# Designing a nanobody against a probable dihydroneopterin aldolase

The target is the probable dihydroneopterin aldolase of Chlamydia pneumoniae.

Target sequence: MIAIERYQLIISKFRMWLFLGCSVEERHFKQPVLISVTFSYNEVPSACLSDKLSDACCYLEVTSLIEEIANTKPYALIEHLANELFDSLVISFGDKASKIDLEVEKERPPVPNLLNPIKFTISKELCPSPVLSA

Starting nanobody, numbered sequentially rather than by an antibody scheme: EVQLVESGGGLVQPGRSLTLSCAASGFLFRLLAYGWYRQAPGKQRELVAAIQGDIIKYADSVKGRFTISRDNAKNSIYLQMNSLRPEDTALYYCARSPTFGQDEEDLVWGQGTQVTVSS

Here is the predicted structure of the unmutated complex.
């Protein structure tokens, strides 16, 4: 009866060099931090039809906003950095997407015997407010 | 280099209105958080109003009297101050942050504009 259409804009593994973490090494040396953002849409996004940048989640704006937040201070916790990024992405782009997913990754964490990156993720389904008649 | 330039301060009588302006720069203007802070003599600096995207916050002491707004075309933030009281006398600062909730030490500050409410 109804075809399911899935639309996504994916910014994958935007690399930044940051002071992130509590260890002596992490306080003194920048490490590669990868940030991925997925905007999901349950219906055709307006930008697909209009070809207007104002209708899109502009990925230059997204990556620049991520840089501004991440460079505000030398964050101690990956969780706190992720939360600051996510809250801002929701405020700035939440009216344009049905779901936002964020992943923050320490690509080479200084943890003995840990072979793979450490990741923290936040995912939120966004429900627009009902339109009410006056 | 990011600069914030406040204007619109002055001497006004109680009950009157005044509009403060903050000229900002940068291509991220539409997305960043902006706030108005004030500092009365001998007092700590306090948040008056803040805006990020469509989210607006006000201090309880100014709700219903002050309105913060943003003009993306002019890269400007405004504070409309109505029903001014002598207690509103302060140096008013515009401040910028990447997002709400940042500590004052992490904000970018303007130079301030004086508002004096006096008979």
């Amino acid at each position: 009866m109804i075809a399911i259409e899935r639309y996504q804009l994916i910014i994958s593994k935007f690399r930044m060099w940051l002071f992130l973490g509590c260890s002596v090494e992490e306080r003194h040396f920048k490490q590669p931090v990868l940030i991925s953002v997925t905007f999901s849409y349950n219906e055709v996004p307006s930008a697909c039809l209009s070809d207007k940048l104002s209708d899109a989640c502009c990925y230059l704006e997204v990556t620049s906003l991520i840089e501004e937040i991440a460079n505000t201070k030398p964050y101690a916790l990956i969780e706190h950095l992720a939360n600051e990024l996510f809250d801002s992405l929701v405020i700035s782009f939440g009216d344009k997407a049905s779901k936002i997913d964020l992943e923050v990754e320490k690509e080479r964490p200084p943890v003995p015997n840990l072979l793979n990156p450490i990741k923290f993720t936040i995912s939120k389904e966004l429900c627009p407010s009902p339109v009410l008649s006056a | 280099e990011v600069q914030l330039v406040e204007s619109g301060g002055g001497l006004v009588q109680p009950g009157r209105s005044l509009t403060l302006s903050c000229a900002a720069s940068g291509f991220l203007f539409r997305l960043l958080a902006y706030g108005w802070y004030r500092q009365a003599p001998g007092k700590q600096r306090e948040l008056v109003a803040a805006i990020q995207g469509d989210i607006i916050k006000y201090a309880d002491s100014v709700k219903g009297r002050f309105t913060i707004s943003r003009d993306n075309a002019k890269n400007s933030i405004y504070l409309q101050m109505n029903s001014l009281r002598p207690e509103d006398t302060a140096l008013y600062y515009c401040a910028r942050s990447p997002t709400f909730g940042q500590d004052e030490e992490d904000l970018v500050w303007g130079q301030g504009t004086q508002v004096t409410v006096s008979s």

Every structure here is predicted, and every effect on binding is computed from those structures rather than measured.

## 1. Positions 30, 31, 52 and 100

What happens if the binder takes R to Y at position 30, L to F at 31, Q to Y at 52 and F to M at 100?

The calculation strongly disfavors this mutant. In the starting design, our incumbent, R30 forms a salt bridge with target E61, L31 packs against that same glutamate, Q52 rests on target I91, and F100 grazes target E84 and I91. The mutant cannot be placed reliably, perhaps because it loses a charge pair and adds bulky rings.

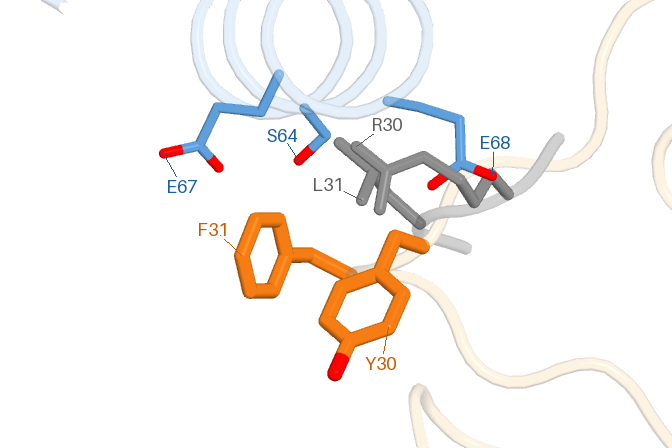
Binder swaps L to F at 31 and R to Y at 30 with target S64, E67 and E68, the old binder overlaid on the new pose (old side chains gray, new orange, target blue). These views use one predicted model apiece and draw its polar contacts as dashes; the description keeps to bonds found in a majority of the models.

## 2. Positions 53, 105 and 106

How about G to Q at position 53, E to D at 105 and D to N at 106?

The result is about even, so the incumbent stays. Binder Q53 only brushes target I91 and S92, position 105 still has no lasting partner, and N106 sits on target T72 as aspartate did. That contact apparently needs no negative charge.

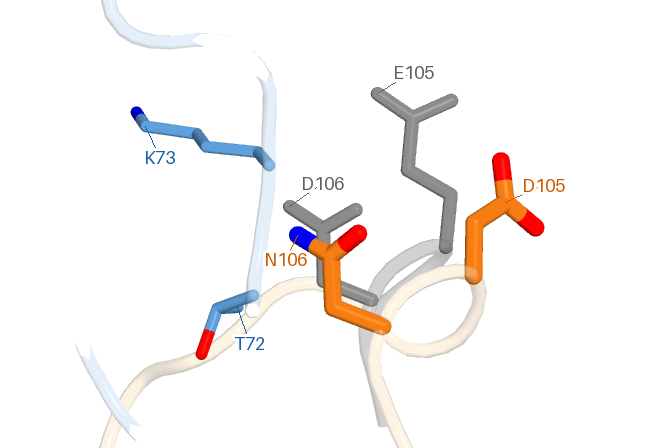
Binder swaps D to N at 106 and E to D at 105, with target T72 and K73.

## 3. Positions 27, 28, 30 and 98

What would you expect from F to E at position 27, L to M at 28, R to H at 30 and P to M at 98?

This set is heavily disfavored and has no dependable pose. The incumbent's F27 lies against target L60, E61 and S64, with its L28 and P98 farther along the same helical stretch. Glutamate at 27 would put like charges together just as target E61 loses its arginine partner, a plausible cause that these combined swaps cannot establish.

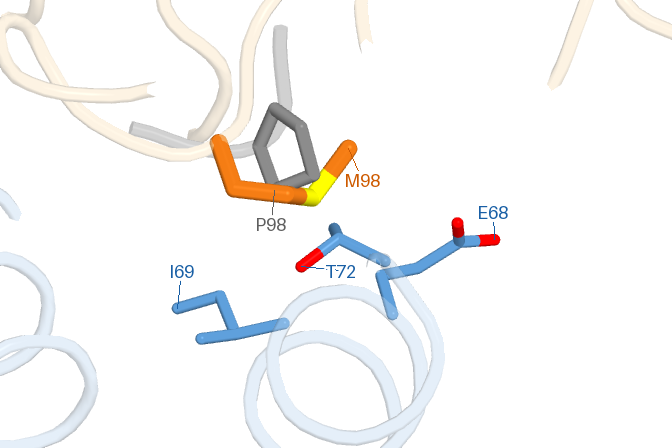
Binder swap P to M at 98, with target E68, I69 and T72.

## 4. Positions 96, 98 and 102

Within CDR3, what do R to K at position 96, P to S at 98 and Q to Y at 102 do?

Together they are disfavored by the calculation. In the incumbent, R96 pairs with target E68, P98 meets target E68 and I69, and Q102 hydrogen-bonds to target E84. Lysine keeps the charge, yet the mutant's placement is too uncertain to show which contacts survive.

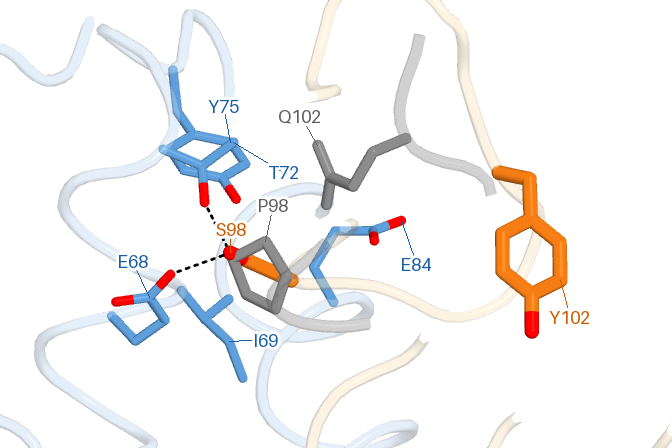
Binder swaps P to S at 98 and Q to Y at 102, with target E68, I69, T72, Y75 and E84.

## 5. Positions 102, 106 and 107

Where do Q to S at position 102, D to Y at 106 and L to H at 107 leave us?

Roughly level with the incumbent, which remains. Binder Y106 reaches target K73 as well as T72, but S102 gives up the hydrogen bond to target E84, and position 107 stays unengaged. Gains and losses may cancel.

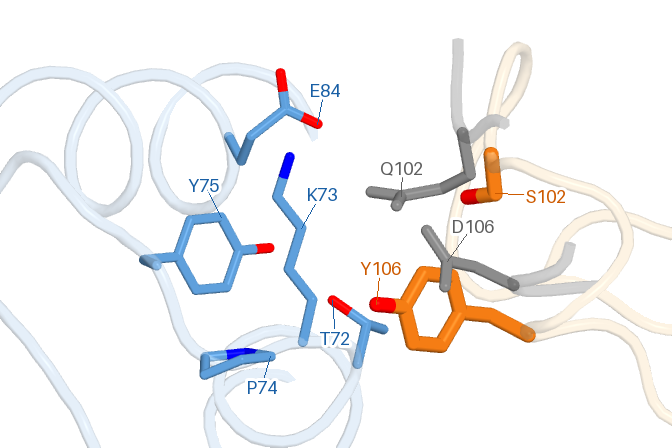
Binder swaps D to Y at 106 and Q to S at 102, with target T72, K73, P74, Y75 and E84.

## 6. Positions 30, 52 and 98

How does the binder fare with R to Y at position 30, Q to Y at 52 and P to L at 98?

It is strongly disfavored, and no trustworthy pose emerges. Both tyrosines also appear in mutant 1, casting suspicion on the lost salt bridge to target E61 or on crowding at target I91, without separating the two.

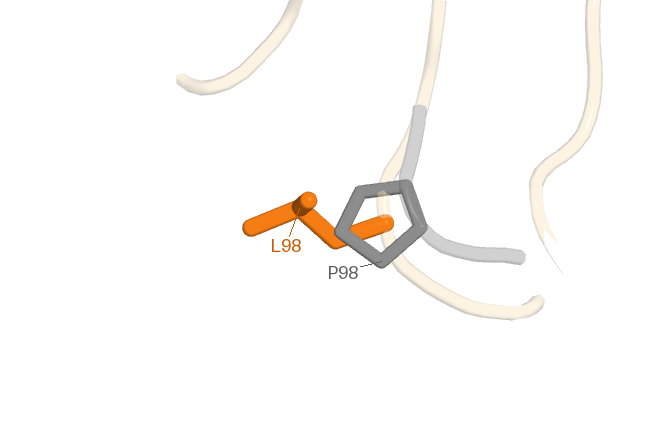
Binder swap P to L at 98, with the old binder overlaid on the new pose.

## 7. Positions 53, 101 and 106

What follows from G to K at position 53, G to T at 101 and D to Y at 106?

The calculation favors this mutant, which becomes the incumbent. Where glycine hardly reached target I91, binder K53 packs against I91 and S92, hydrogen-bonds to the S92 backbone and forms a salt bridge with target D95. Binder Y106 spans target T72 and K73. Binder T101 skims target E84, whose hydrogen bond passes from binder Q102 to T99.

Since Y106 also appears in the neutral mutant 5, the long lysine is a tempting explanation, but it is not tested alone.

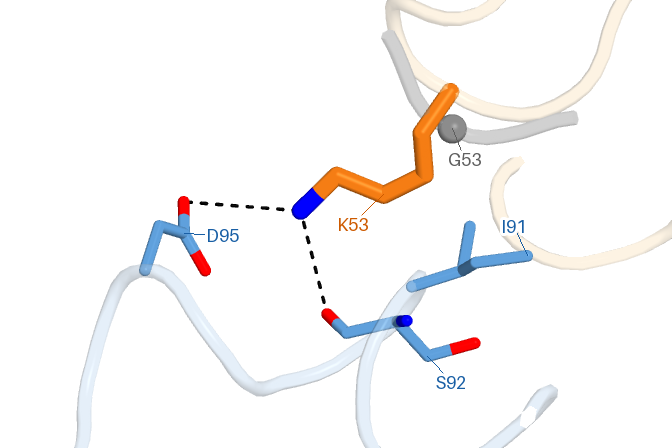
Binder swap G to K at 53, with target I91, S92 and D95.

## 8. Positions 30, 31, 52 and 106

What of R to H at position 30, L to K at 31, Q to Y at 52 and Y to F at 106?

The mutant is disfavored by a wide margin and lacks a reliable pose. The incumbent's L31 nestles against target E61 and S92. Lysine there might seem able to replace the charge lost from binder R30, but tucking a charge into a leucine's place can be costly.

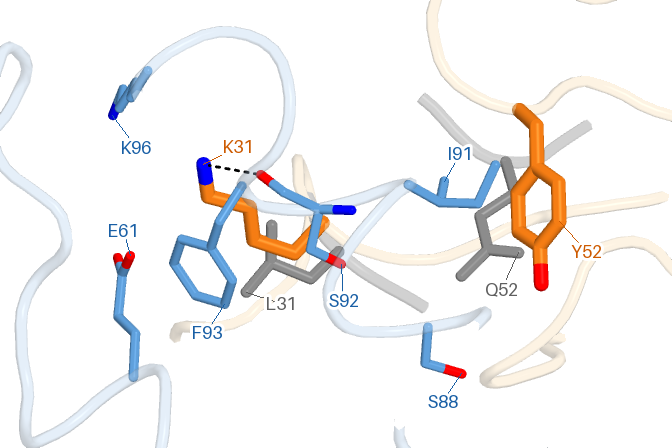
Binder swaps L to K at 31 and Q to Y at 52, with target E61, S88, I91, S92, F93 and K96.

## 9. Positions 97, 100, 102 and 104

Do S to F at position 97, F to L at 100, Q to T at 102 and E to P at 104 make a difference?

They are slightly favored, and all are carried forward. None makes a firm contact before or after, though binder T102 now grazes target T72. Elsewhere, binder L32 meets target E68 and binder T101 hydrogen-bonds to target E84, so the small gain may come from a shift in loop shape.

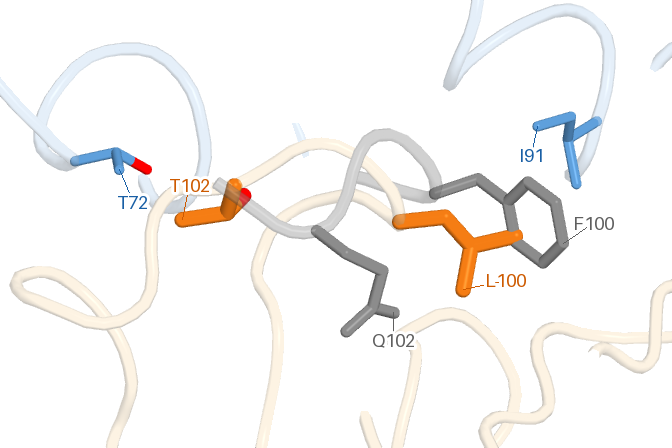
Binder swaps Q to T at 102 and F to L at 100, with target T72 and I91.

## 10. Positions 27, 31 and 52

How would you judge F to K at position 27, L to H at 31 and Q to S at 52?

The calculation disfavors them sharply. Binder H31 makes hydrogen bonds to target E61 and S92, but K27 loses the ring's packing against target L60, E61 and S64. Binder positions 52 and 55 both let go of target I91. New hydrogen bonds seemingly cannot repay so much lost packing.

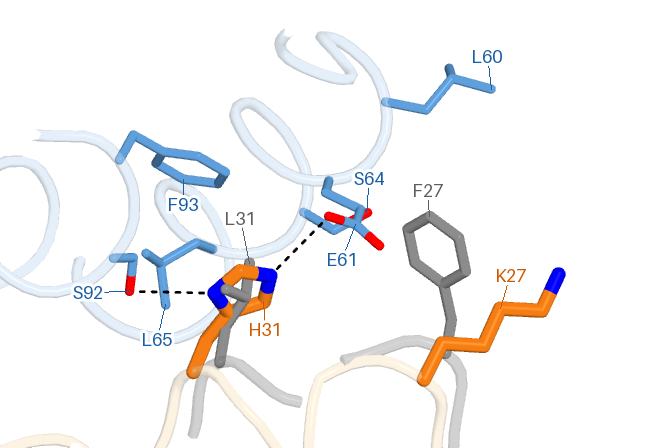
Binder swaps L to H at 31 and F to K at 27, with target L60, E61, S64, L65, S92 and F93.

## 11. Positions 28, 31, 52 and 106

What comes of L to M at position 28, L to T at 31, Q to K at 52 and Y to S at 106?

This mutant is strongly disfavored, with an uncertain placement. The incumbent's L28 covers target E61, S64 and L65, and its L31 reaches target E61, S92 and F93. Smaller, polar side chains at 31 and 106 would probably cover less of the target.

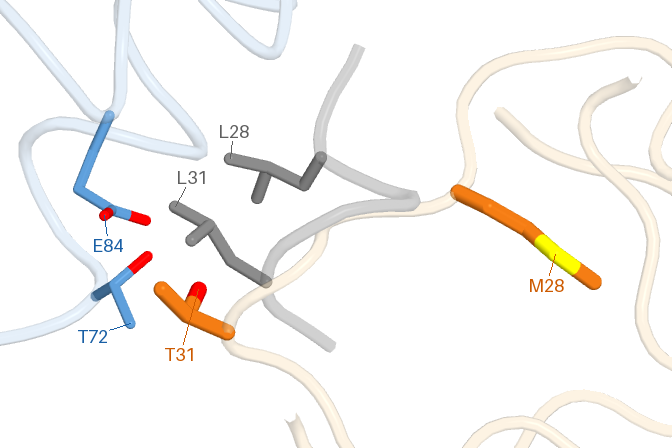
Binder swaps L to T at 31 and L to M at 28, with target T72 and E84 and the old binder overlaid on the new pose.

## 12. Position 33

What does a lone swap, A to P at position 33, do?

It is favored by the calculation and joins the incumbent. Neither residue holds a steady contact with the target, so contacts do not explain the gain. Proline restricts the backbone and might steady the neighboring CDR1 residues.

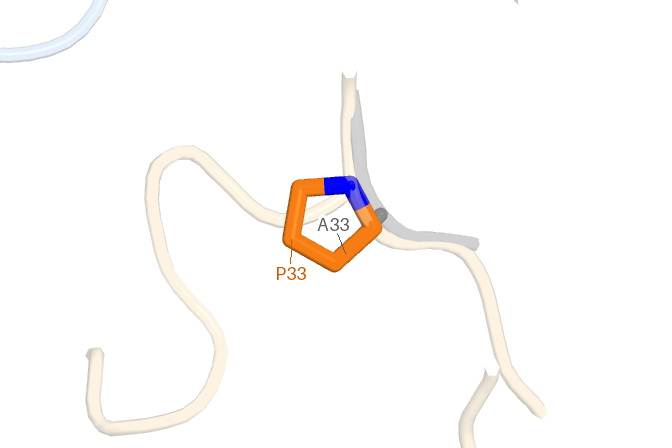
Binder swap A to P at 33.

## 13. Position 98

And P to L at position 98, by itself?

The calculation shows no real preference, and proline stays. Leucine extends the contact from target T72 to E68 and I69, while binder L32 loses target E68 and binder L31 loses target F93. A wider reach need not improve predicted binding. This tolerance also hints that the tyrosines hurt mutant 6, though the background differs.

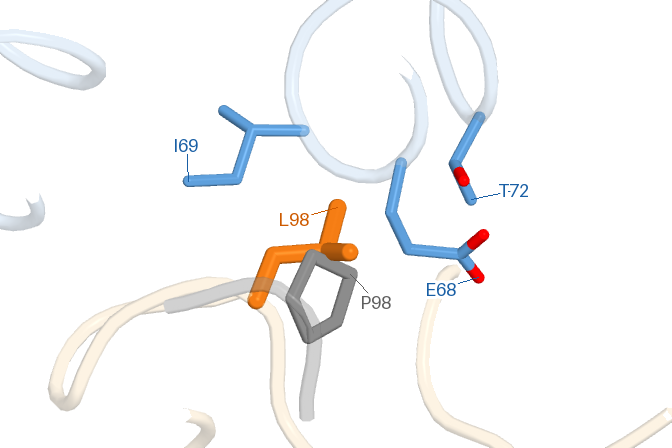
Binder swap P to L at 98, with target E68, I69 and T72.

## 14. Positions 27, 32, 53 and 102

What is your guess for F to Y at position 27, L to Y at 32, K to M at 53 and T to S at 102?

The combination is heavily disfavored. Binder Y27, although still aromatic, loses hold of target L60, E61 and S64. Binder M53 packs against target I91 and S92 but lacks lysine's hydrogen bond. Binder Y32 adds target L65, and CDR2 picks up the target's C-terminal S133 and A134, suggesting that the binder has shifted.

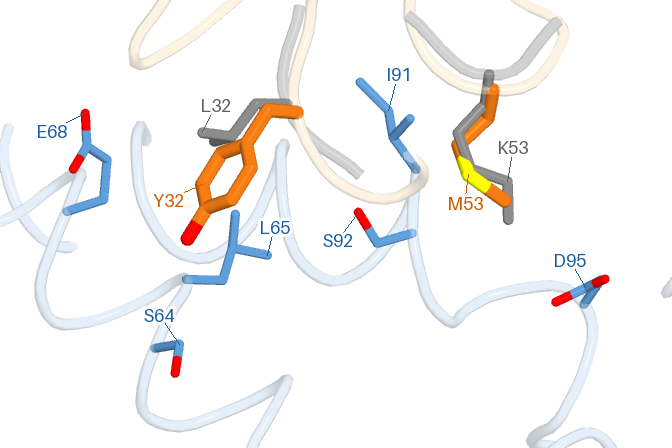
Binder swaps K to M at 53 and L to Y at 32, with target S64, L65, E68, I91, S92 and D95.

## 15. Positions 28, 31, 96 and 99

How do L to H at position 28, L to S at 31, R to H at 96 and T to Y at 99 compare?

They are strongly disfavored, and the model finds no convincing pose. Both packing leucines become polar, and a large ring replaces binder T99, which fits against target I69 and hydrogen-bonds to target E84. Either change could matter, while binder R96 only grazes target E68 in this incumbent.

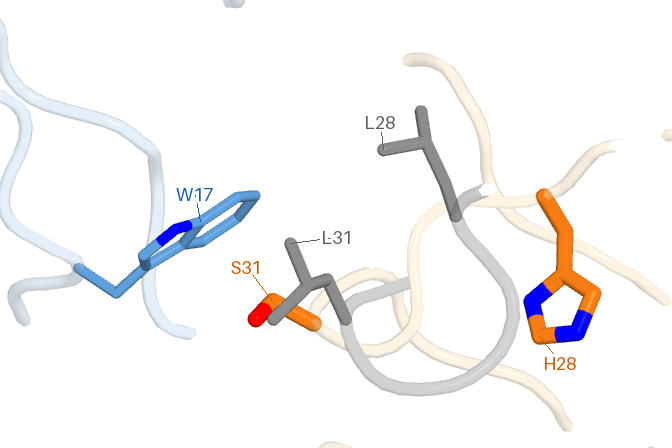
Binder swaps L to S at 31 and L to H at 28, with target W17 and the old binder overlaid on the new pose.

## 16. Position 53

What happens with K to H at position 53?

It is neither favored nor disfavored to any clear degree, so lysine stays. Histidine also packs against target I91 and hydrogen-bonds to target S92, suggesting that this pairing matters more than a full positive charge.

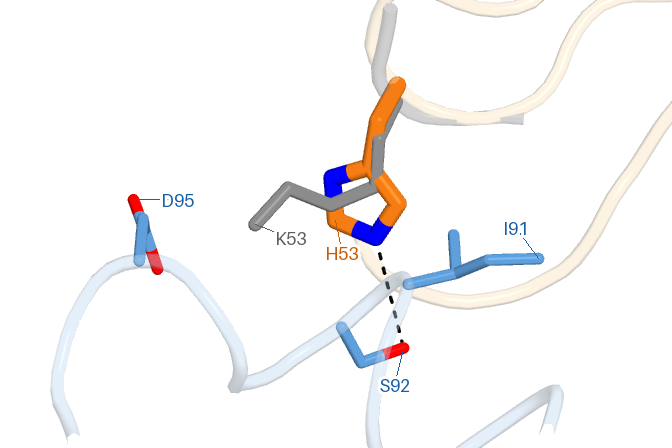
Binder swap K to H at 53, with target I91, S92 and D95.

## What does this target want?

The best design is mutant 12, which the calculation strongly favors over the start. It carries A to P at 33, G to K at 53, S to F at 97, F to L at 100, G to T at 101, Q to T at 102, E to P at 104 and D to Y at 106, and its interface is predicted with confidence.

Final sequence: EVQLVESGGGLVQPGRSLTLSCAASGFLFRLLPYGWYRQAPGKQRELVAAIQKDIIKYADSVKGRFTISRDNAKNSIYLQMNSLRPEDTALYYCARFPTLTTDPEYLVWGQGTQVTVSS

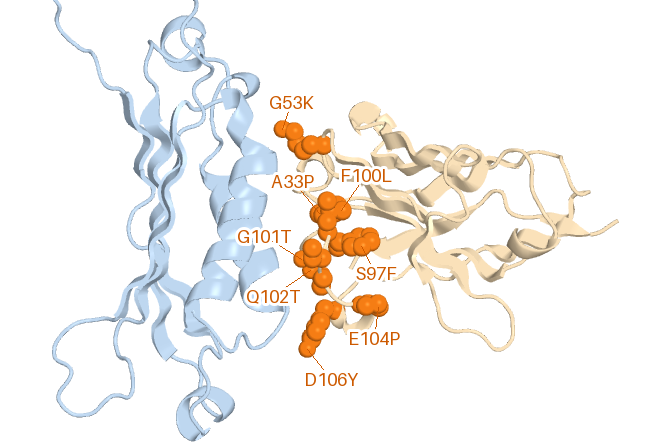
The whole final complex, with the target pale blue, the binder pale orange and side chains that differ from the start as orange spheres.

The predictions favor a hydrophobic CDR1. Binder F27, L28 and L31 pack around target E61, reaching target L60, S64, S92 and F93, while binder R30 supplies the opposite charge. In CDR2, Q52 and I55 cover target I91, and position 53 suits a side chain that both packs and hydrogen-bonds to target S92, as lysine and histidine do.

In CDR3, the favored design offers threonines at 99 and 101 to target E84 and a tyrosine at 106 to target T72 and K73. Position 98 accepts proline or leucine. Proline at binder position 33 is the only swap shown to be favored on its own.

The predictions argue against trading CDR1 packing for polar or charged side chains, and against replacing binder R30 or Q52. Every mutant that alters position 27, 28, 30, 31 or 52 is strongly disfavored, but each carries several swaps, so the warning applies to the group rather than to any one residue.